Scientist: A tyrosine on one strand of the target, a DUF1934 domain-containing protein from Phascolarctobacterium, meets both CDR2 and CDR3 of our nanobody.

The target sequence is: MVWRNGAGSILFMEARTMQPVKIRILSTTKDEGSEAQASEQKYTGMMTEKGGKYYVIYKEDEQSGLDNTKTTLKWDDEHVIVMRSGSVDHRQEFRRGYVDKSLYQTPYMKIPLTTETSYVYTHFRNGMWQLEMEYTLYHDDKPYGEMKILIEVEEI

The starting binder is: DVQLVESGGGLVQAGGSLRLSCAASGFLFRRYSMYWGRQAPGKGREWVSGIIWVGDIAAYASSVKGRFTISRDNAKNTLYLQMNNLKPEDTALYYCARGSQPGSFGGTPAYWGQGTQVTVSS

Modelled complex:
Amino acid sequence: MVWRNGAGSILFMEARTMQPVKIRILSTTKDEGSEAQASEQKYTGMMTEKGGKYYVIYKEDEQSGLDNTKTTLKWDDEHVIVMRSGSVDHRQEFRRGYVDKSLYQTPYMKIPLTTETSYVYTHFRNGMWQLEMEYTLYHDDKPYGEMKILIEVEEI
Amino acid sequence: DVQLVESGGGLVQAGGSLRLSCAASGFLFRRYSMYWGRQAPGKGREWVSGIIWVGDIAAYASSVKGRFTISRDNAKNTLYLQMNNLKPEDTALYYCARGSQPGSFGGTPAYWGQGTQVTVSS
């Protein structure tokens, strides 16, 4: 405690408290002619809430191929936004019926993407957030596949 | 488990052409972005070219743009690099690499092969 009196309490409340969280991301990709591919990623990160919007920040790791990249998840009851900064710069917005245009940038490639969101669901139950997105990715009007992402965020 | 085997290198005169191949096994090739890198003697590894898993988006280092063409044949699990108008500064050990995750776009290359030597004489 920096200060024990009311002034110290005021300072502590203005320093936004971040909650440690576990993040589990289950990704499913389905394309023509083959079995669906699934992957699972797990992180620890920090969560906060401001004005009915929720924020989670975590560092990507070497296994994800996004080393030196920080990912911020931002959501409310209508939107999920995934923002990456560092070795990868990308902002991808998911909103029901929305067509998002973005640029996925690495040190090596700049990839224009179009994201067509068919489904977004955010729900808090039993101490855990569930974020679900279903979408189709395009480049030059060519579909690259249907994607399904489930993100679970749980306080440690 | 993951294996990447490069071939097609050799000695060639300036202005000549070579086609490198990278045979891939141990993973579902069509779901990964693939890359070529090179390392000249006494220098660090340099990224040369990359191609995403669908095969219609490719990128090139400025030093090779217009001269090199990356391609893939998903039916044969093979990555290619067509090198035209070769210059002495293209002399290097050329490596192929796989992206870290299936379905990822242009992420950091991982899982490098052993390389194939390209030597361009003046």

Colleague: That residue is the target's Tyr144, numbering each chain sequentially rather than by an antibody scheme. All structures and binding outcomes here are computed, not measured.

Scientist: The first trial pairs I52V and D56Y in CDR2. Ile52 rests against target Met109 and Ile111, while Asp56 has no steady partner. Is the binder predicted to become less sticky?

Colleague: Yes, less sticky, so the starting design remains the current lead. The variant has no reliable pose, and the effects of the mutations cannot be separated here.

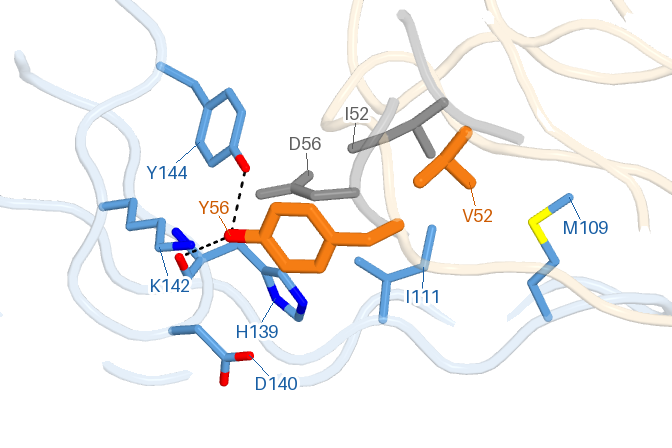
I52V and D56Y near target Met109, Ile111, His139 and Tyr144, with old side chains gray, new ones orange and target residues blue. These views use one predicted model apiece and draw its polar contacts as dashes; the text counts only contacts that most of the models share.

Scientist: In CDR3, Phe105 sits among target Tyr104, Ile111, Leu113, Leu137 and Tyr144. Is F105L predicted to bind more strongly?

Colleague: Yes, it appears to, and it becomes the current lead. Leucine keeps only target Tyr104 and Leu113, so the contacts alone do not explain the gain. A smaller, flexible side chain may settle more easily into this hydrophobic patch.

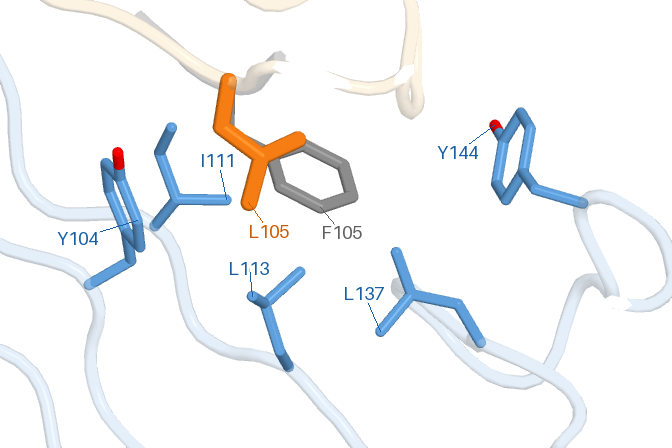
F105L among target Tyr104, Ile111, Leu113, Leu137 and Tyr144.

Scientist: Ser100 in CDR3 hydrogen-bonds to the backbone of target Gln63, Ser64 and Gly65. Does S100R reduce the modelled affinity?

Colleague: No, it leaves it about as is, and serine stays. Arginine lies against the same stretch, perhaps trading hydrogen bonds for packing. Binder Gln101 also loses its bond to target Ser39.

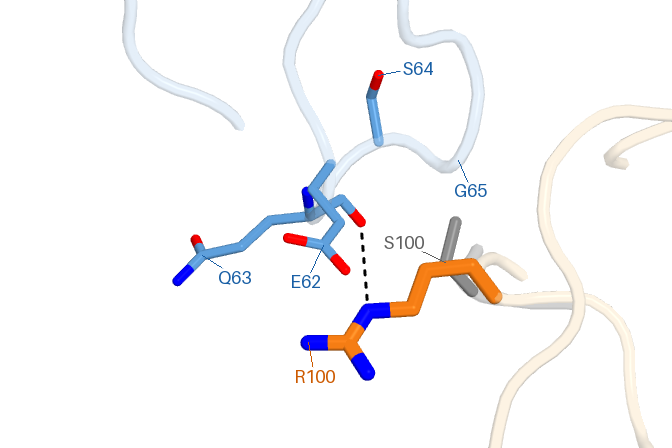
S100R beside target Glu62, Gln63, Ser64 and Gly65.

Scientist: Take R30K with G106D. Arg30 in CDR1 forms a salt bridge with target Asp31 and a hydrogen bond to Ser34. Gly106 in CDR3 grazes target Gly65, Leu66 and Tyr104. Is this a predicted improvement over the current lead?

Colleague: No, it's a step backward and is dropped. Lysine keeps the salt bridge but loses target Ser34, while the aspartate makes only glancing contact. Either the lost bond or a poorly accommodated charge could be responsible.

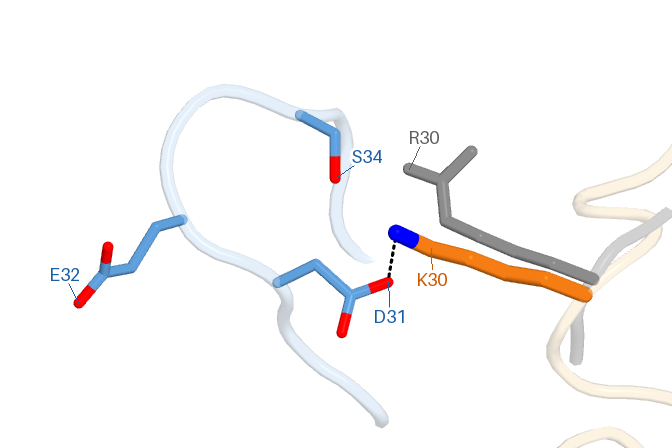
R30K near target Asp31, Glu32 and Ser34.

Scientist: Now W53V with S100L. Trp53 in CDR2 lies against target Leu137 and Tyr144, and binder Ser100 has those backbone bonds. Is that a gain or a loss for predicted binding?

Colleague: Seemingly a large loss, and neither is kept. No dependable pose emerges. The pair removes both a broad aromatic surface and a hydrogen-bonding hydroxyl, and either might matter.

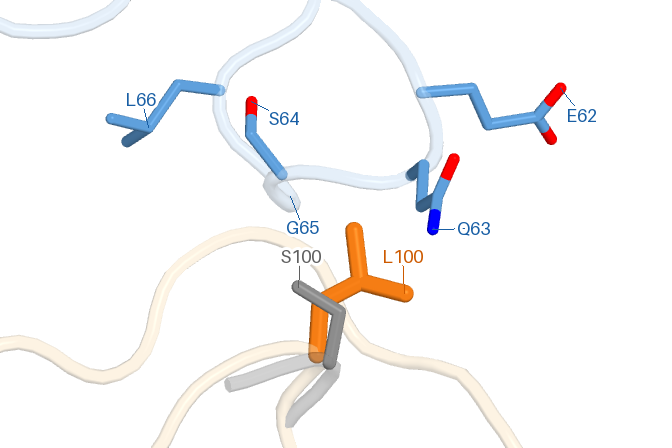
S100L laid onto the earlier design's pose, beside target Gln63, Ser64 and Gly65.

Scientist: In CDR3, Gln101 hydrogen-bonds to target Ser39 and the Gln63 backbone, and touches Gln41 and Ser64. Binder Thr108 pairs backbones with target Gly65. True or false: Q101N with T108Q is expected to favor binding.

Colleague: False; it is expected to disfavor binding, so the current lead stands. The shorter asparagine reaches only target Ser39, and the new glutamine merely brushes target Glu62 and Gly65. Both mutations plausibly loosen this edge of the interface.

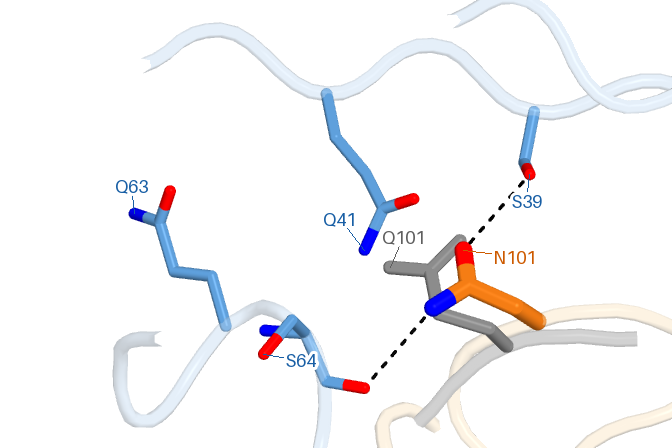
Q101N near target Ser39, Gln41, Gln63 and Ser64.

Scientist: Arg31 in CDR1 touches target Thr29, bonds to the Lys30 backbone and forms a salt bridge with Asp31. With R31G, does the modelled binder become less sticky?

Colleague: Yes, far less sticky in the prediction, so arginine stays. The variant cannot be placed with confidence. Glycine offers neither charge nor reach, which probably removes an anchor, and it may also make the loop floppier.

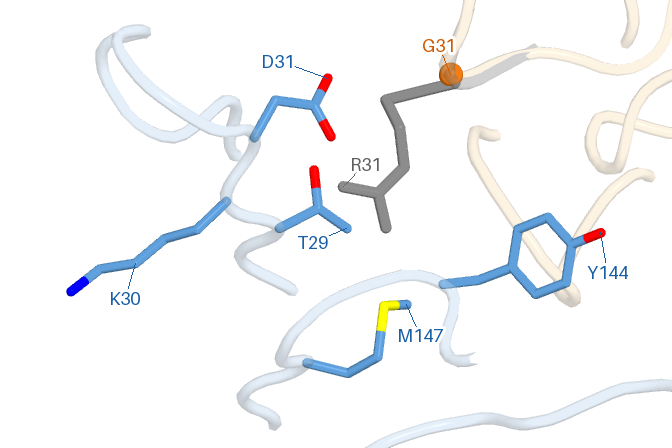
R31G laid onto the earlier design's pose, near target Thr29, Lys30 and Asp31.

Scientist: Tyr32 in CDR1 hydrogen-bonds to target Gln37, and binder Leu105 contacts target Tyr104 and Leu113. Is Y32E with L105S predicted to bind more strongly?

Colleague: No, it appears to bind far more weakly and is set aside. There is no trustworthy pose to inspect. Serine would likely suit the hydrophobic patch poorly, but the glutamate may share the blame.

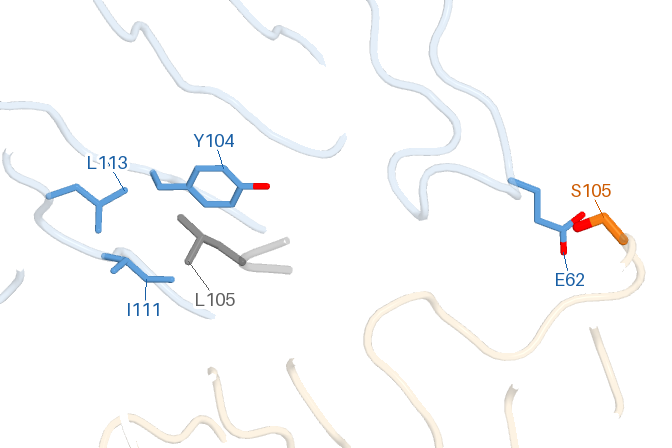
L105S laid onto the earlier design's pose, near target Tyr104, Ile111 and Leu113.

Scientist: Next is I52V alone, where the binder's isoleucine meets target Met109 and Ile111. Does it reduce the computed affinity?

Colleague: No, it raises it, and I52V joins F105L in the current lead. Valine keeps the same partners while some CDR3 contacts disappear, so the contacts offer no clear explanation. The result points to D56Y as the earlier liability, although that trial still had binder Phe105.

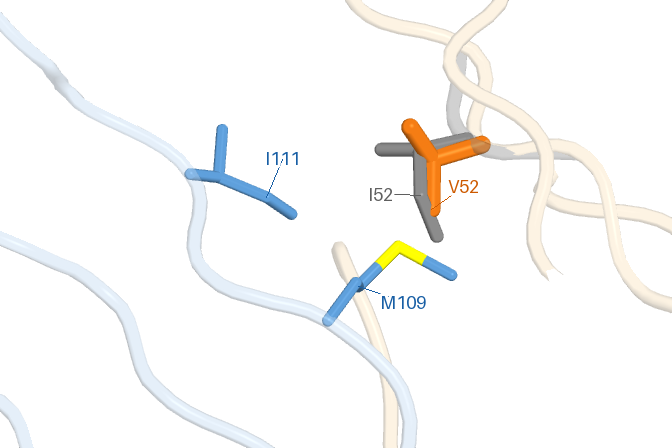
I52V against target Met109 and Ile111.

Scientist: Leu28 in CDR1 leans on target Gln37. Is L28H a predicted improvement over the current lead?

Colleague: No, it's on par, and leucine stays. Histidine touches the same glutamine, suggesting that this contact does not demand a strongly hydrophobic side chain.

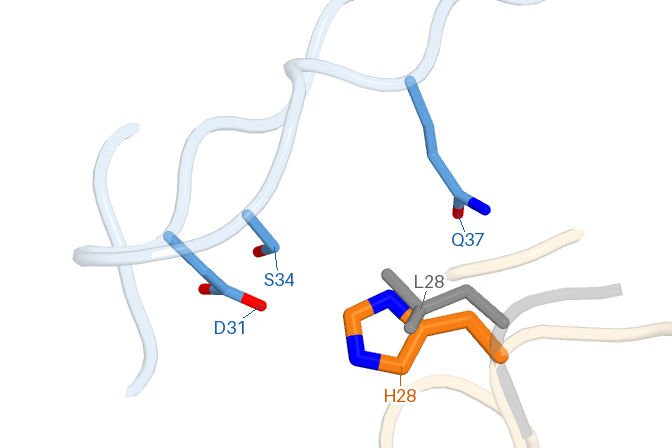
L28H near target Asp31, Ser34 and Gln37.

Scientist: Val54 in CDR2 nestles against target His139 and Tyr144. Is V54Y a gain or a loss for modelled binding?

Colleague: Seemingly a heavy loss, so valine stays. No convincing pose results. Tyrosine's long ring may simply be too bulky to fit beside the target's own rings.

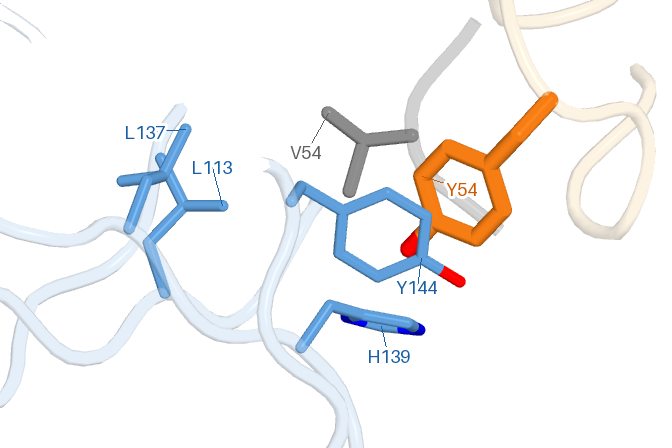
V54Y laid onto the earlier design's pose, near target Leu137, His139 and Tyr144.

Scientist: In CDR3, Ser100 bonds to the target backbone from Gln63 to Gly65, and binder Gly107 only skims that glycine. True or false: S100T with G107F is expected to favor binding.

Colleague: True, by the prediction, and both enter the current lead. Threonine retains the bonds to target Gln63 and Ser64. Phenylalanine spreads across target Leu66, Ser87, Val88, Thr106, Pro107 and Tyr108, and takes over the backbone bond to Gly65 from binder Thr108. Covering that surface plausibly helps, though neither mutation is tested alone.

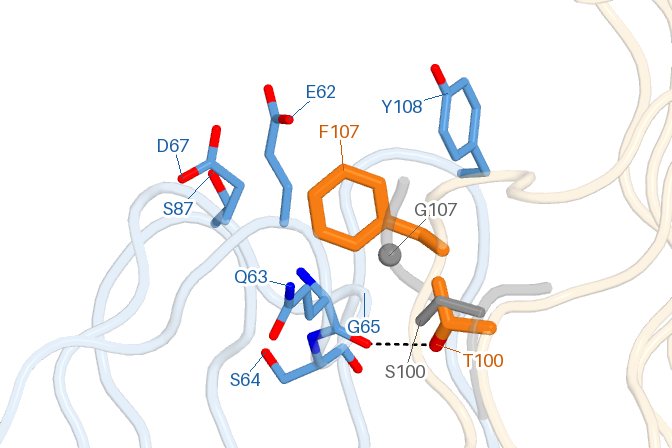
G107F and S100T near target Gln63, Ser64, Gly65, Ser87 and Tyr108.

Scientist: Back to binder Val54, against target His139 and Tyr144. With V54I, is the binder predicted to become less sticky?

Colleague: No, about equally sticky, and valine is retained. Isoleucine additionally reaches target Leu137, but binder Trp53 loses that contact and binder Arg31 loses target Thr29. The changes may cancel.

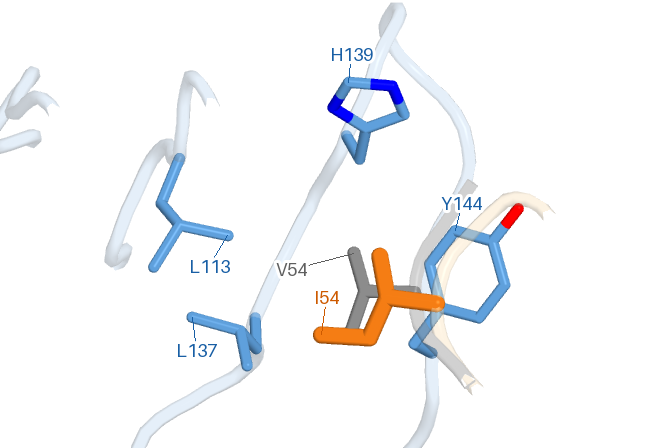
V54I among target Leu113, Leu137, His139 and Tyr144.

Scientist: Binder Leu105 touches target Tyr104, Ile111 and Leu113, while binder Phe107 covers the patch around target Val88 and Pro107. Is L105I with F107T predicted to bind more strongly?

Colleague: No, it appears to bind more weakly, and both are dropped. Isoleucine loses target Ile111, and threonine touches only target Gly65. Uncovering the patch is a likely cost, but isoleucine's different branching could contribute.

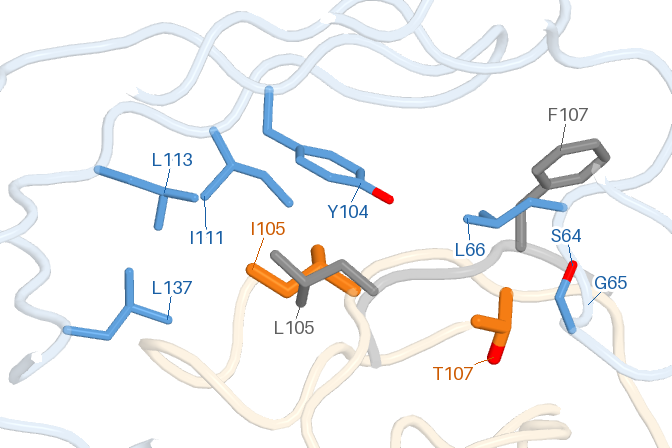
F107T and L105I near target Gly65, Leu66, Tyr104, Ile111 and Leu113.

Scientist: In CDR2, Trp53 contacts target Leu137, Tyr144 and Met147, and the backbone of binder Gly55 bonds to that tyrosine. Does W53V with G55L reduce the predicted affinity?

Colleague: Yes, it reduces it greatly, and neither is kept. Valine finds no steady partner. Leucine reaches target Ile111, Leu113 and Tyr144, but the backbone bond goes, as does binder Arg31's salt bridge. Both trials containing W53V fare very poorly, which suggests that the tryptophan matters without isolating it.

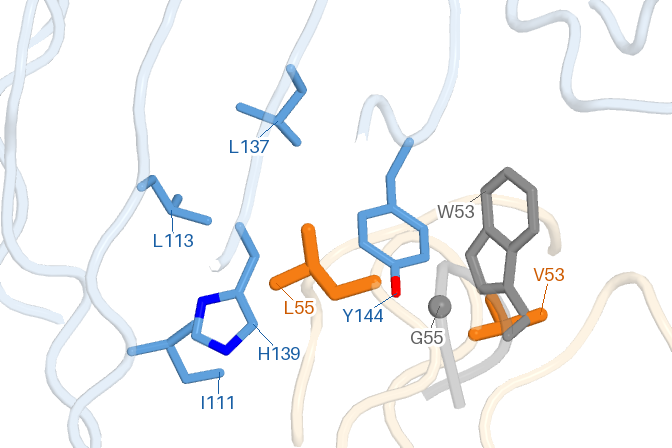
G55L and W53V, with the old binder laid onto the new pose, near target Ile111, Leu113, Leu137 and Tyr144.

Scientist: Which design is best overall?

Colleague: The one carrying I52V, S100T, F105L and G107F. It is predicted to bind far better than the start, with moderate confidence in its interface.

Its sequence is: DVQLVESGGGLVQAGGSLRLSCAASGFLFRRYSMYWGRQAPGKGREWVSGIVWVGDIAAYASSVKGRFTISRDNAKNTLYLQMNNLKPEDTALYYCARGTQPGSLGFTPAYWGQGTQVTVSS

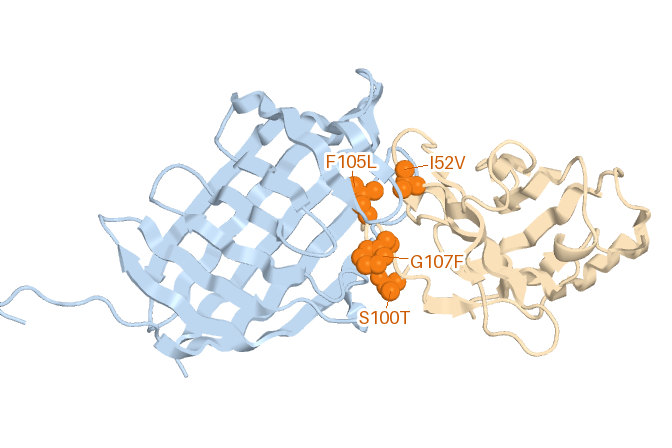
The whole final complex, with the target pale blue, the binder pale orange and side chains that differ from the start as orange spheres.

Scientist: What does this target want from a binder?

Colleague: In CDR1, the predictions favor Arg31 facing target Asp31, probably supported by binder Arg30. In CDR2, they favor valine at 52, valine or isoleucine at 54, and apparently Trp53 and Gly55 beside target Tyr144. In CDR3, they favor leucine over phenylalanine at 105, Thr100 together with an aromatic Phe107, and probably glutamine's reach at 101.

They argue against removing binder Arg31 or placing tyrosine at 54 and, less certainly, against tyrosine at 56, a polar residue at 105, or shrinking the rings at 53 and 107. The predicted preference is for hydrophobic side chains sized to each patch, flanked by salt bridges and hydrogen bonds to the target's backbone.